Nanobody design against a Rhodobacterales glycosyl transferase

The target was a glycosyl transferase from Rhodobacterales, possibly a single domain of it.

Target sequence: MPKIAYILLCHEDPDAIIEQAQYLTQSGDYIAIHFDKRSSDSAYRKIRSALVGMPNAALCQKRVKCAWGGWSLVQATLNTLRTGLAAFPSAVFHA

Starting nanobody, numbered sequentially like the target: QVQLQESGGGLVQPGGSLRLSCAASGTLSSDDNLGWYRQAPGKERELVASIKGIVYTDYAESVEGRFTISRDNVKNTLYLQMNSLKPEDTAMYYCRDWTRDSWGQGTQVTVSS

Folding the sequences together gives this model.
Amino acid sequence: MPKIAYILLCHEDPDAIIEQAQYLTQSGDYIAIHFDKRSSDSAYRKIRSALVGMPNAALCQKRVKCAWGGWSLVQATLNTLRTGLAAFPSAVFHA
Amino acid sequence: QVQLQESGGGLVQPGGSLRLSCAASGTLSSDDNLGWYRQAPGKERELVASIKGIVYTDYAESVEGRFTISRDNVKNTLYLQMNSLKPEDTAMYYCRDWTRDSWGQGTQVTVSS
Repeated sequence: MPKIAYILLCHEDPDAIIEQAQYLTQSGDYIAIHFDKRSSDSAYRKIRSALVGMPNAALCQKRVKCAWGGWSLVQATLNTLRTGLAAFPSAVFHA
Repeated sequence: QVQLQESGGGLVQPGGSLRLSCAASGTLSSDDNLGWYRQAPGKERELVASIKGIVYTDYAESVEGRFTISRDNVKNTLYLQMNSLKPEDTAMYYCRDWTRDSWGQGTQVTVSS
């Protein structure tokens, strides 16, 4: 069965984000995560530290300030997709 | 189990360069999560750089722009290119394989005039 790569755009609660990454990757699936640039740097670092040890998870480094209905959401999604493609060369991405 | 062996450390002057190598006893996969840590005397180990896949890399702020992590899956070797070295880079450097929960034994880097 092909493995699914999830794209997650987030802005709060680093502990919940870490738990979701653990949950979604338990089955062997992949996750790439974008954490809104407007959010706390300490929360970002907490997520970063937790994900470095998760082989199926990657954190997008080119963060954007997201606003609904704007180009920033498209840019965040593309930045996060690029992150997933770079980190998970064996993953199968479905359109 | 994967055995990891670091090499390439030594004494270098400030501003100099070193290239660290970490040879793995088993086959490294492009899905492996690998990295370099360092530990200075009296301090805790800190993440220096990590690589997932071939091109997803991350660096500590203190080394970004000066250090480059890379891997060669044909040689089963992880590298750390260290440029513009400073005295605060003095530490024991360790190879880390998170995928298999393995550490190398370390190689000493000393930056001193």

All structures and outcomes here were computed, and none was measured in an experiment.

Round 1. The replacement D31G removed a CDR1 side chain of the nanobody that touched and hydrogen-bonded to target S90. Predicted binding was essentially unchanged, and the parent sequence was kept. Glycine made no lasting contact, suggesting that the bond to S90 contributed little.

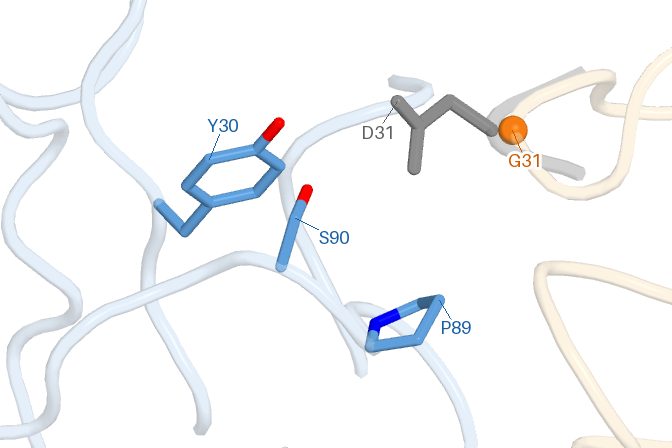
D31G near target Y30, P89 and S90, with the old side chain gray, the new one orange and target residues blue. Throughout, dashed lines are the polar contacts of just the one model drawn; the text counts only contacts that most of the models share.

Round 2. D31N, Y56W and T99L were introduced together. D31 bonded to target S90, while T99 in CDR3 had no regular partner. Y56 in CDR2 lay against target A58, L59, T83, A86 and A87 and hydrogen-bonded to the L59 backbone. The variant was predicted to bind worse and was dropped. It could not be placed reliably on the target. Losing the well-connected tyrosine was a plausible cause, though no replacement was isolated.

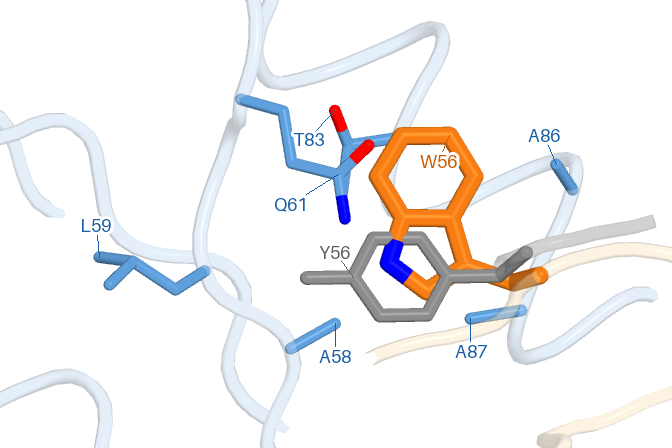
Y56W with target A58, L59, T83, A86 and A87.

Round 3. K52R altered a CDR2 lysine that touched target A87 and hydrogen-bonded to the backbone of L51, M54 and A57. This was computed to be unfavorable, and K52 stayed. No dependable binding geometry emerged. Arginine preserves the charge, but its broad, flat tip may not fit where lysine's compact amine sat among backbone oxygens.

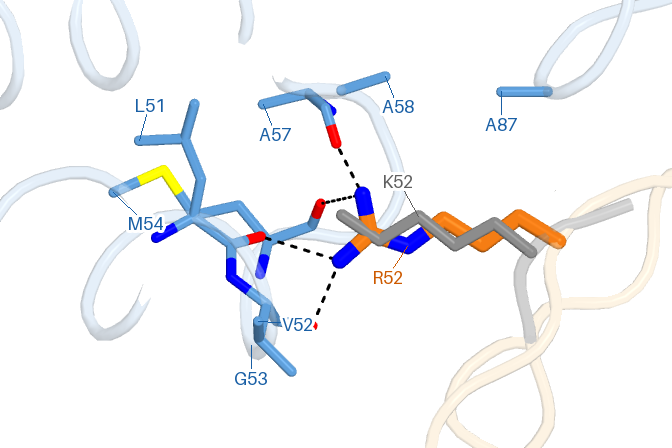
K52R with target L51, M54, A57 and A87.

Round 4. S50N, V55A and T57I were combined in CDR2. S50 grazed target V52, V55 rested on A86, and the T57 backbone bonded to Q61. The set was computed to be neutral and was not adopted. N50 lay against target V52, A55 formed a main-chain hydrogen bond with A86, and I57 kept the Q61 bond, which needed no particular side chain. Nanobody Y59 lost its backbone bond to target R48, so small gains and losses may have canceled.

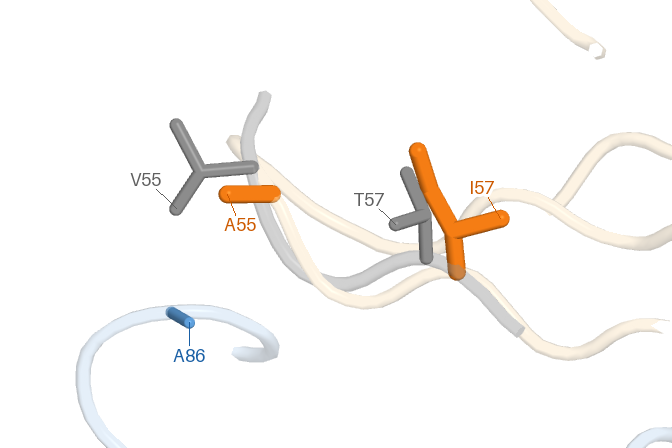
T57I and V55A, with target A86.

Round 5. Y56L exchanged the tyrosine that spanned the target's A58–L59 strand and the helix bearing T83, A86 and A87. The nanobody was predicted to bind worse, so Y56 remained. Its placement became uncertain. Leucine is hydrophobic, but it lacks the ring and hydroxyl that probably let tyrosine fill this site and bond to L59.

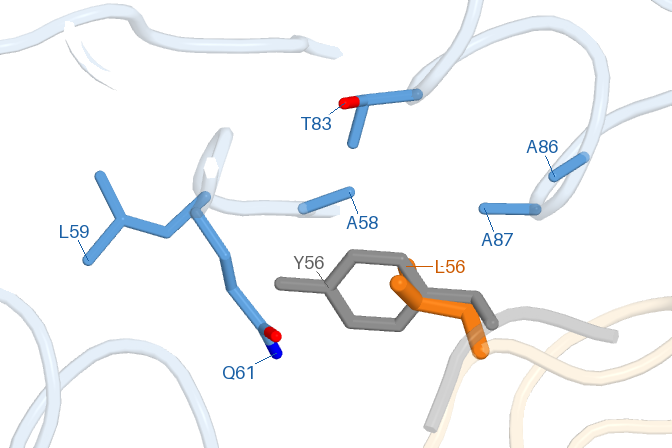
Y56L with target A58, L59, T83, A86 and A87.

Round 6. S30D placed an acid in CDR1, where serine had only brushed target P89 and S90. The prediction showed no appreciable change, and the parent sequence stood. D30 settled against P89, a contact that apparently brought no net benefit.

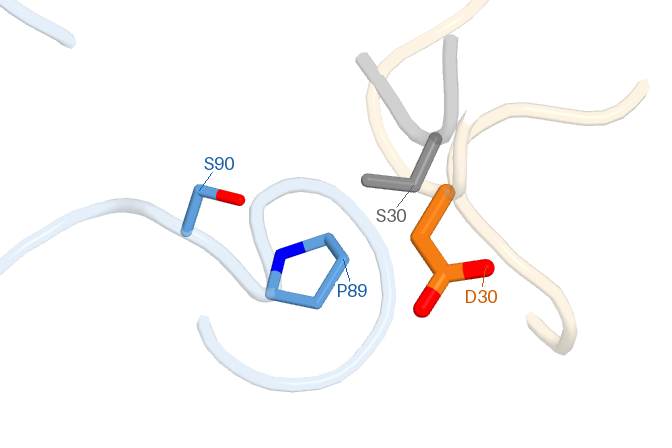
S30D beside target P89 and S90.

Round 7. N33R lengthened a CDR1 residue that rested on target loop residue P55. This variant was predicted to bind better and became the parent sequence. R33 kept the P55 contact, nanobody S50 gained a hydrogen bond to the target V52 backbone, and Y59 lost its bond to target R48. Arginine's long stem may have covered the proline more fully, although the contacts alone did not clearly explain the gain.

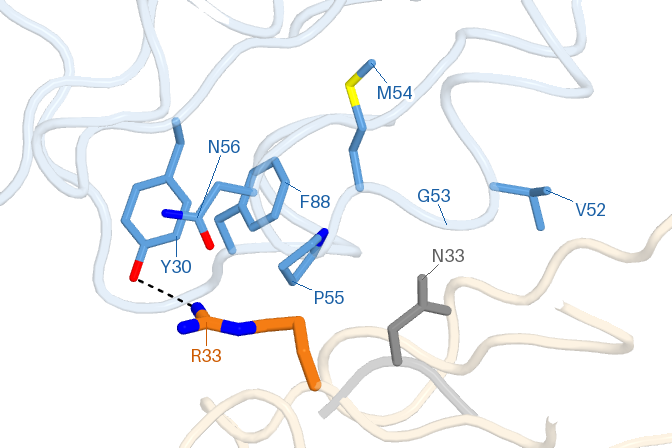
N33R with target Y30, P55, N56 and F88.

Round 8. V55P put proline in place of the CDR2 valine touching target A86. The replacement was computed to be unfavorable and was discarded. The proline made no steady contact. Nanobody I54 gained contacts with target A86 and P89, and K52 with F88. However, D31 and K52 lost their bonds to the S90 and L51 backbones, respectively, and Y56 left A86. Since alanine had been tolerated in round 4, proline's constrained backbone probably distorted the loop.

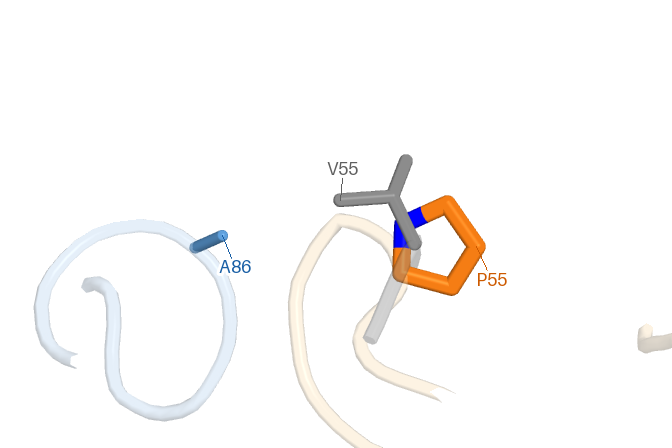
V55P beside target A86.

Round 9. D58E extended the CDR2 aspartate that touched target R48 and V52 and formed a salt bridge with R48. The result was predicted to bind much worse, and D58 was retained. E58 still touched V52 but lost the salt bridge. Nanobody S50 also lost its bond to target V52, Y56 its contact with A86, and W98 its contact with G53. The extra methylene probably misplaced the charge and shifted the wider interface.

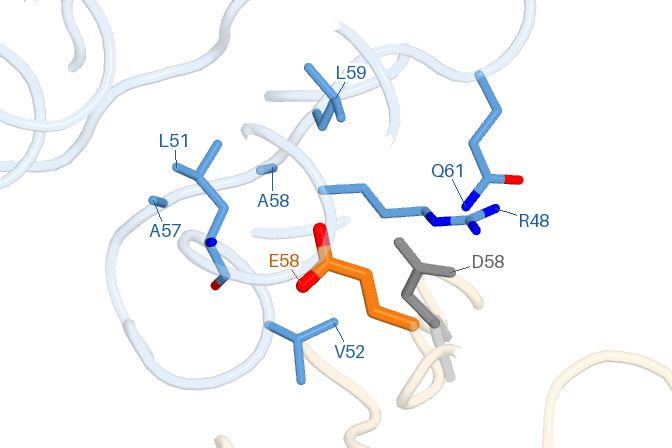
D58E with target R48, L51 and V52.

Round 10. K52Y, Y56A and W98L were tried together. K52 bonded to the target backbone at L51, M54 and A57, Y56 occupied the site between A58 and A87, and W98 in CDR3 covered target G53 and P55. The combination was computed to be strongly unfavorable and was rejected. No credible complex was obtained. The amine and both aromatic contacts had gone at once, so their shares of the loss could not be separated.

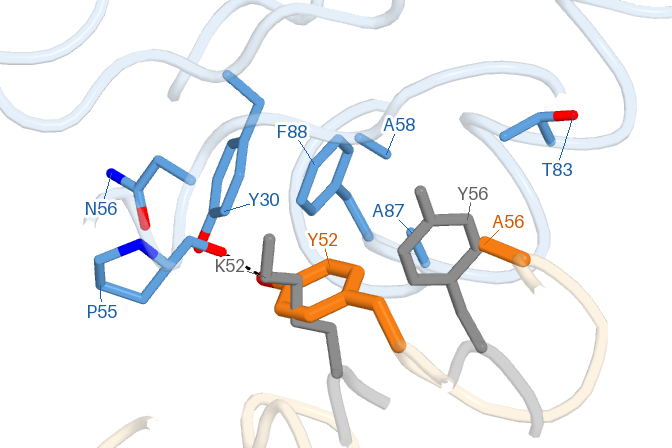
K52Y and Y56A with target P55, A58, T83 and A87.

Round 11. S30R replaced the CDR1 serine that lightly touched target P89. It was predicted to bind better and was carried forward alongside N33R. R30 lay against P89. Aspartate had also reached that proline without benefit, so arginine's greater length or positive charge may have mattered, though no salt bridge appeared.

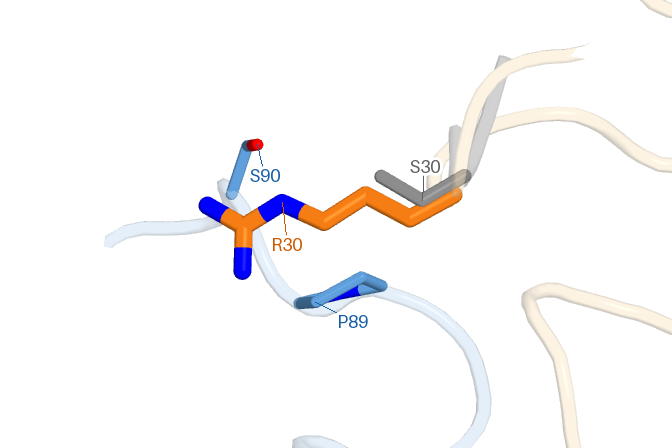
S30R beside target P89 and S90.

Round 12. K52G removed the side chain that bonded to the backbone of target L51, M54 and A57 and touched P55 and A87. Computed to be highly unfavorable, it was set aside. The nanobody no longer had a well-defined position. Together with K52R, this suggested that the site needed both a hydrogen-bond donor and lysine's particular shape.

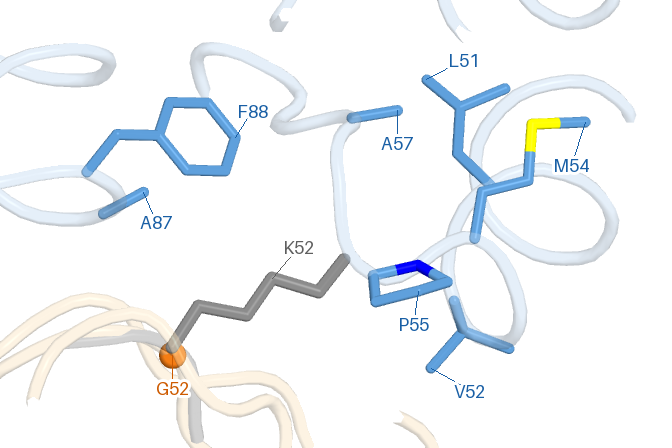
K52G with target L51, M54, P55, A57 and A87.

Round 13. K52R, G53P and Y59L were combined in CDR2. K52 held its target backbone bonds, nanobody G53 made a main-chain hydrogen bond with target A87, and Y59 skimmed R48 and V52. The variant was predicted to bind far worse, leaving the parent sequence in place. Its binding geometry was unresolved. K52R had already been unfavorable alone, and proline, with no backbone NH and little flexibility, may have added to the damage.

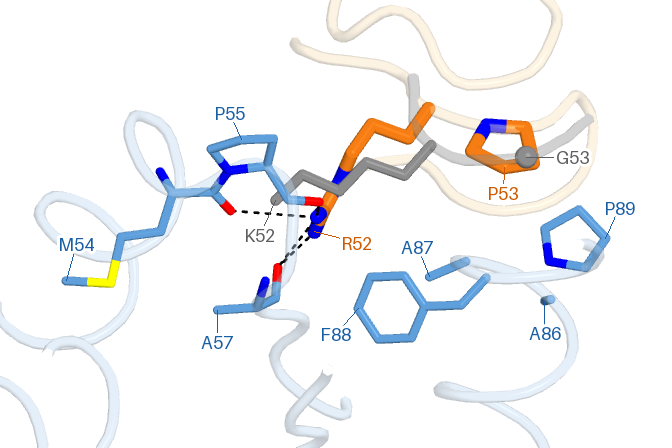
K52R and G53P with target M54, A57, A86 and A87.

Round 14. W98Y put a smaller aromatic residue where the CDR3 tryptophan lay over target G53 and P55. This was computed to be markedly unfavorable, so W98 stayed. The variant could not be positioned with confidence. Glycine and proline can offer a close-fitting surface for a ring, and tyrosine probably covered it less well than the broad indole.

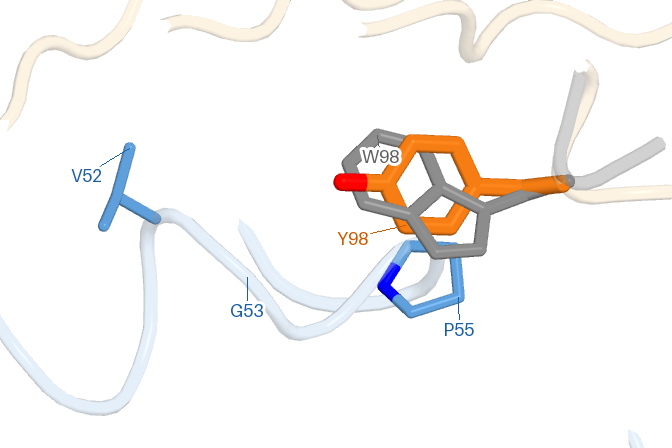
W98Y laid onto the earlier design's pose, with target V52, G53 and P55.

Round 15. D31G, S50A and I54L were made together. D31 hydrogen-bonded to target S90, S50 bonded to the target V52 backbone, and I54 in CDR2 just reached A86. The design was predicted to bind better, and all three replacements entered the parent sequence. G31, A50 and L54 only grazed target P89, V52 and A86, respectively, but K52 gained a bond to the V52 backbone. The lysine may have become better seated. No single replacement could be credited, and D31G alone had been neutral in the starting design.

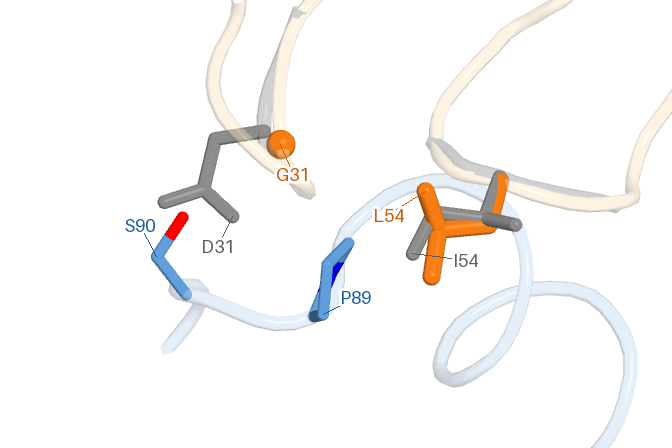
D31G and I54L, with target P89 and S90.

Round 16. Y56R introduced a charge in place of the tyrosine contacting target A58, L59, T83, A86 and A87. The nanobody was predicted to bind much worse, and the replacement was abandoned. No trustworthy arrangement of the complex was found. A flexible, charged side chain probably suited this largely nonpolar site poorly. As with leucine, tyrosine's ring and hydroxyl were missing.

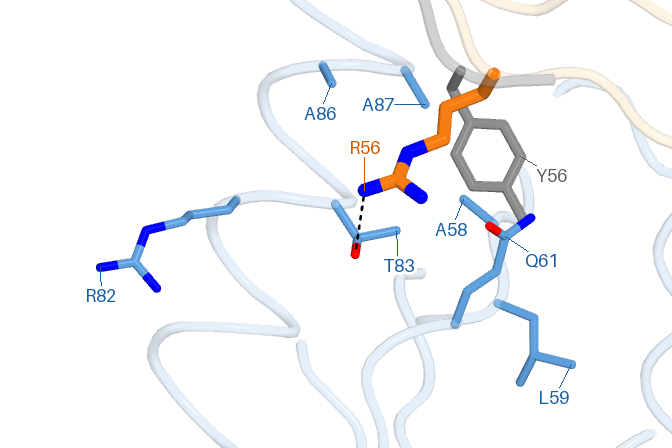
Y56R with target A58, L59, T83, A86 and A87.

Round 17. R33W, D58E and Y59E were applied together. In the parent sequence, R33 now touched target Y30, P55 and F88 and hydrogen-bonded to N56 and the P55 backbone. D58 paired with target R48, while Y59 made only light contact with R48 and V52. The set was computed to be very unfavorable and was not kept. Its placement on the target was unreliable. D58E alone had been very costly, so the effects of the other replacements remained unknown.

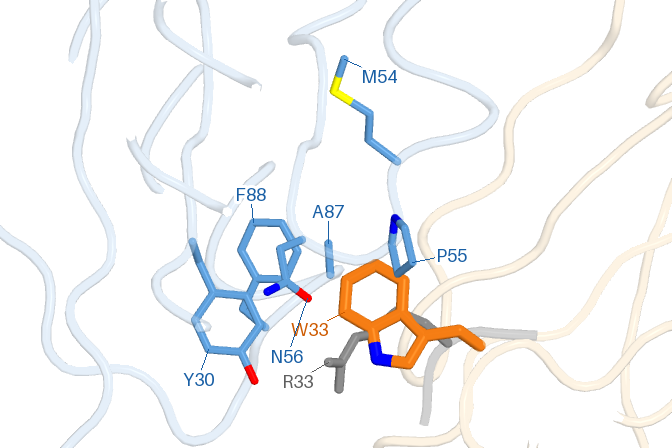
R33W with target Y30, P55, N56 and F88.

The best design came from round 15 and carried S30R, D31G, N33R, S50A and I54L. It was predicted to bind far better than the starting nanobody, with a confidently modelled interface.

Final sequence: QVQLQESGGGLVQPGGSLRLSCAASGTLSRGDRLGWYRQAPGKERELVAAIKGLVYTDYAESVEGRFTISRDNVKNTLYLQMNSLKPEDTAMYYCRDWTRDSWGQGTQVTVSS

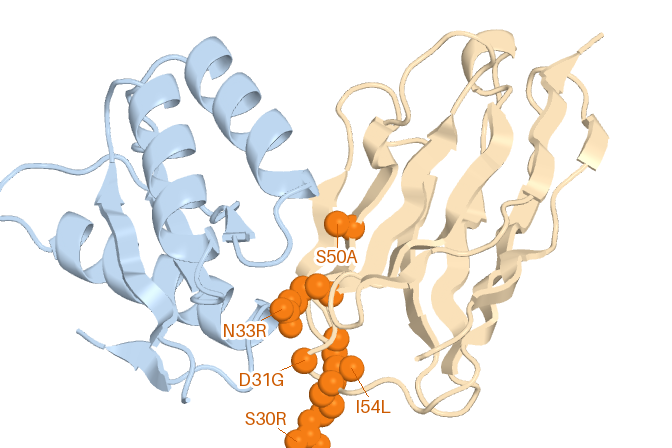
The final complex, with the target pale blue, the nanobody pale orange and side chains that differ from the start shown as orange spheres.

For this target, the predictions favored a core of four nanobody residues. Lysine at 52 bonded to the target backbone at L51, V52, M54 and A57. Tyrosine at 56 covered the largely nonpolar site around target A58, L59, T83, A86 and A87. A short acid, aspartate, at 58 paired with target R48, and tryptophan at 98 lay across target G53 and P55.

Around that core, the predictions favored arginine at nanobody positions 33 and 30, facing target P55 and P89, respectively. G31, A50 and L54 were favorable as a group. The final model also included backbone bonds from nanobody G53 and T57 to target A87 and Q61. In the framework, L47 touched target V52 and G53, while E61 and E64 formed salt bridges with target R45 and R48, although these positions were never varied.

The predictions argued against proline at nanobody position 55 and against even conservative replacements in the core, including K52R, D58E and W98Y. Preserving charge or aromatic character was not enough there, and the computed gains came from the surrounding positions.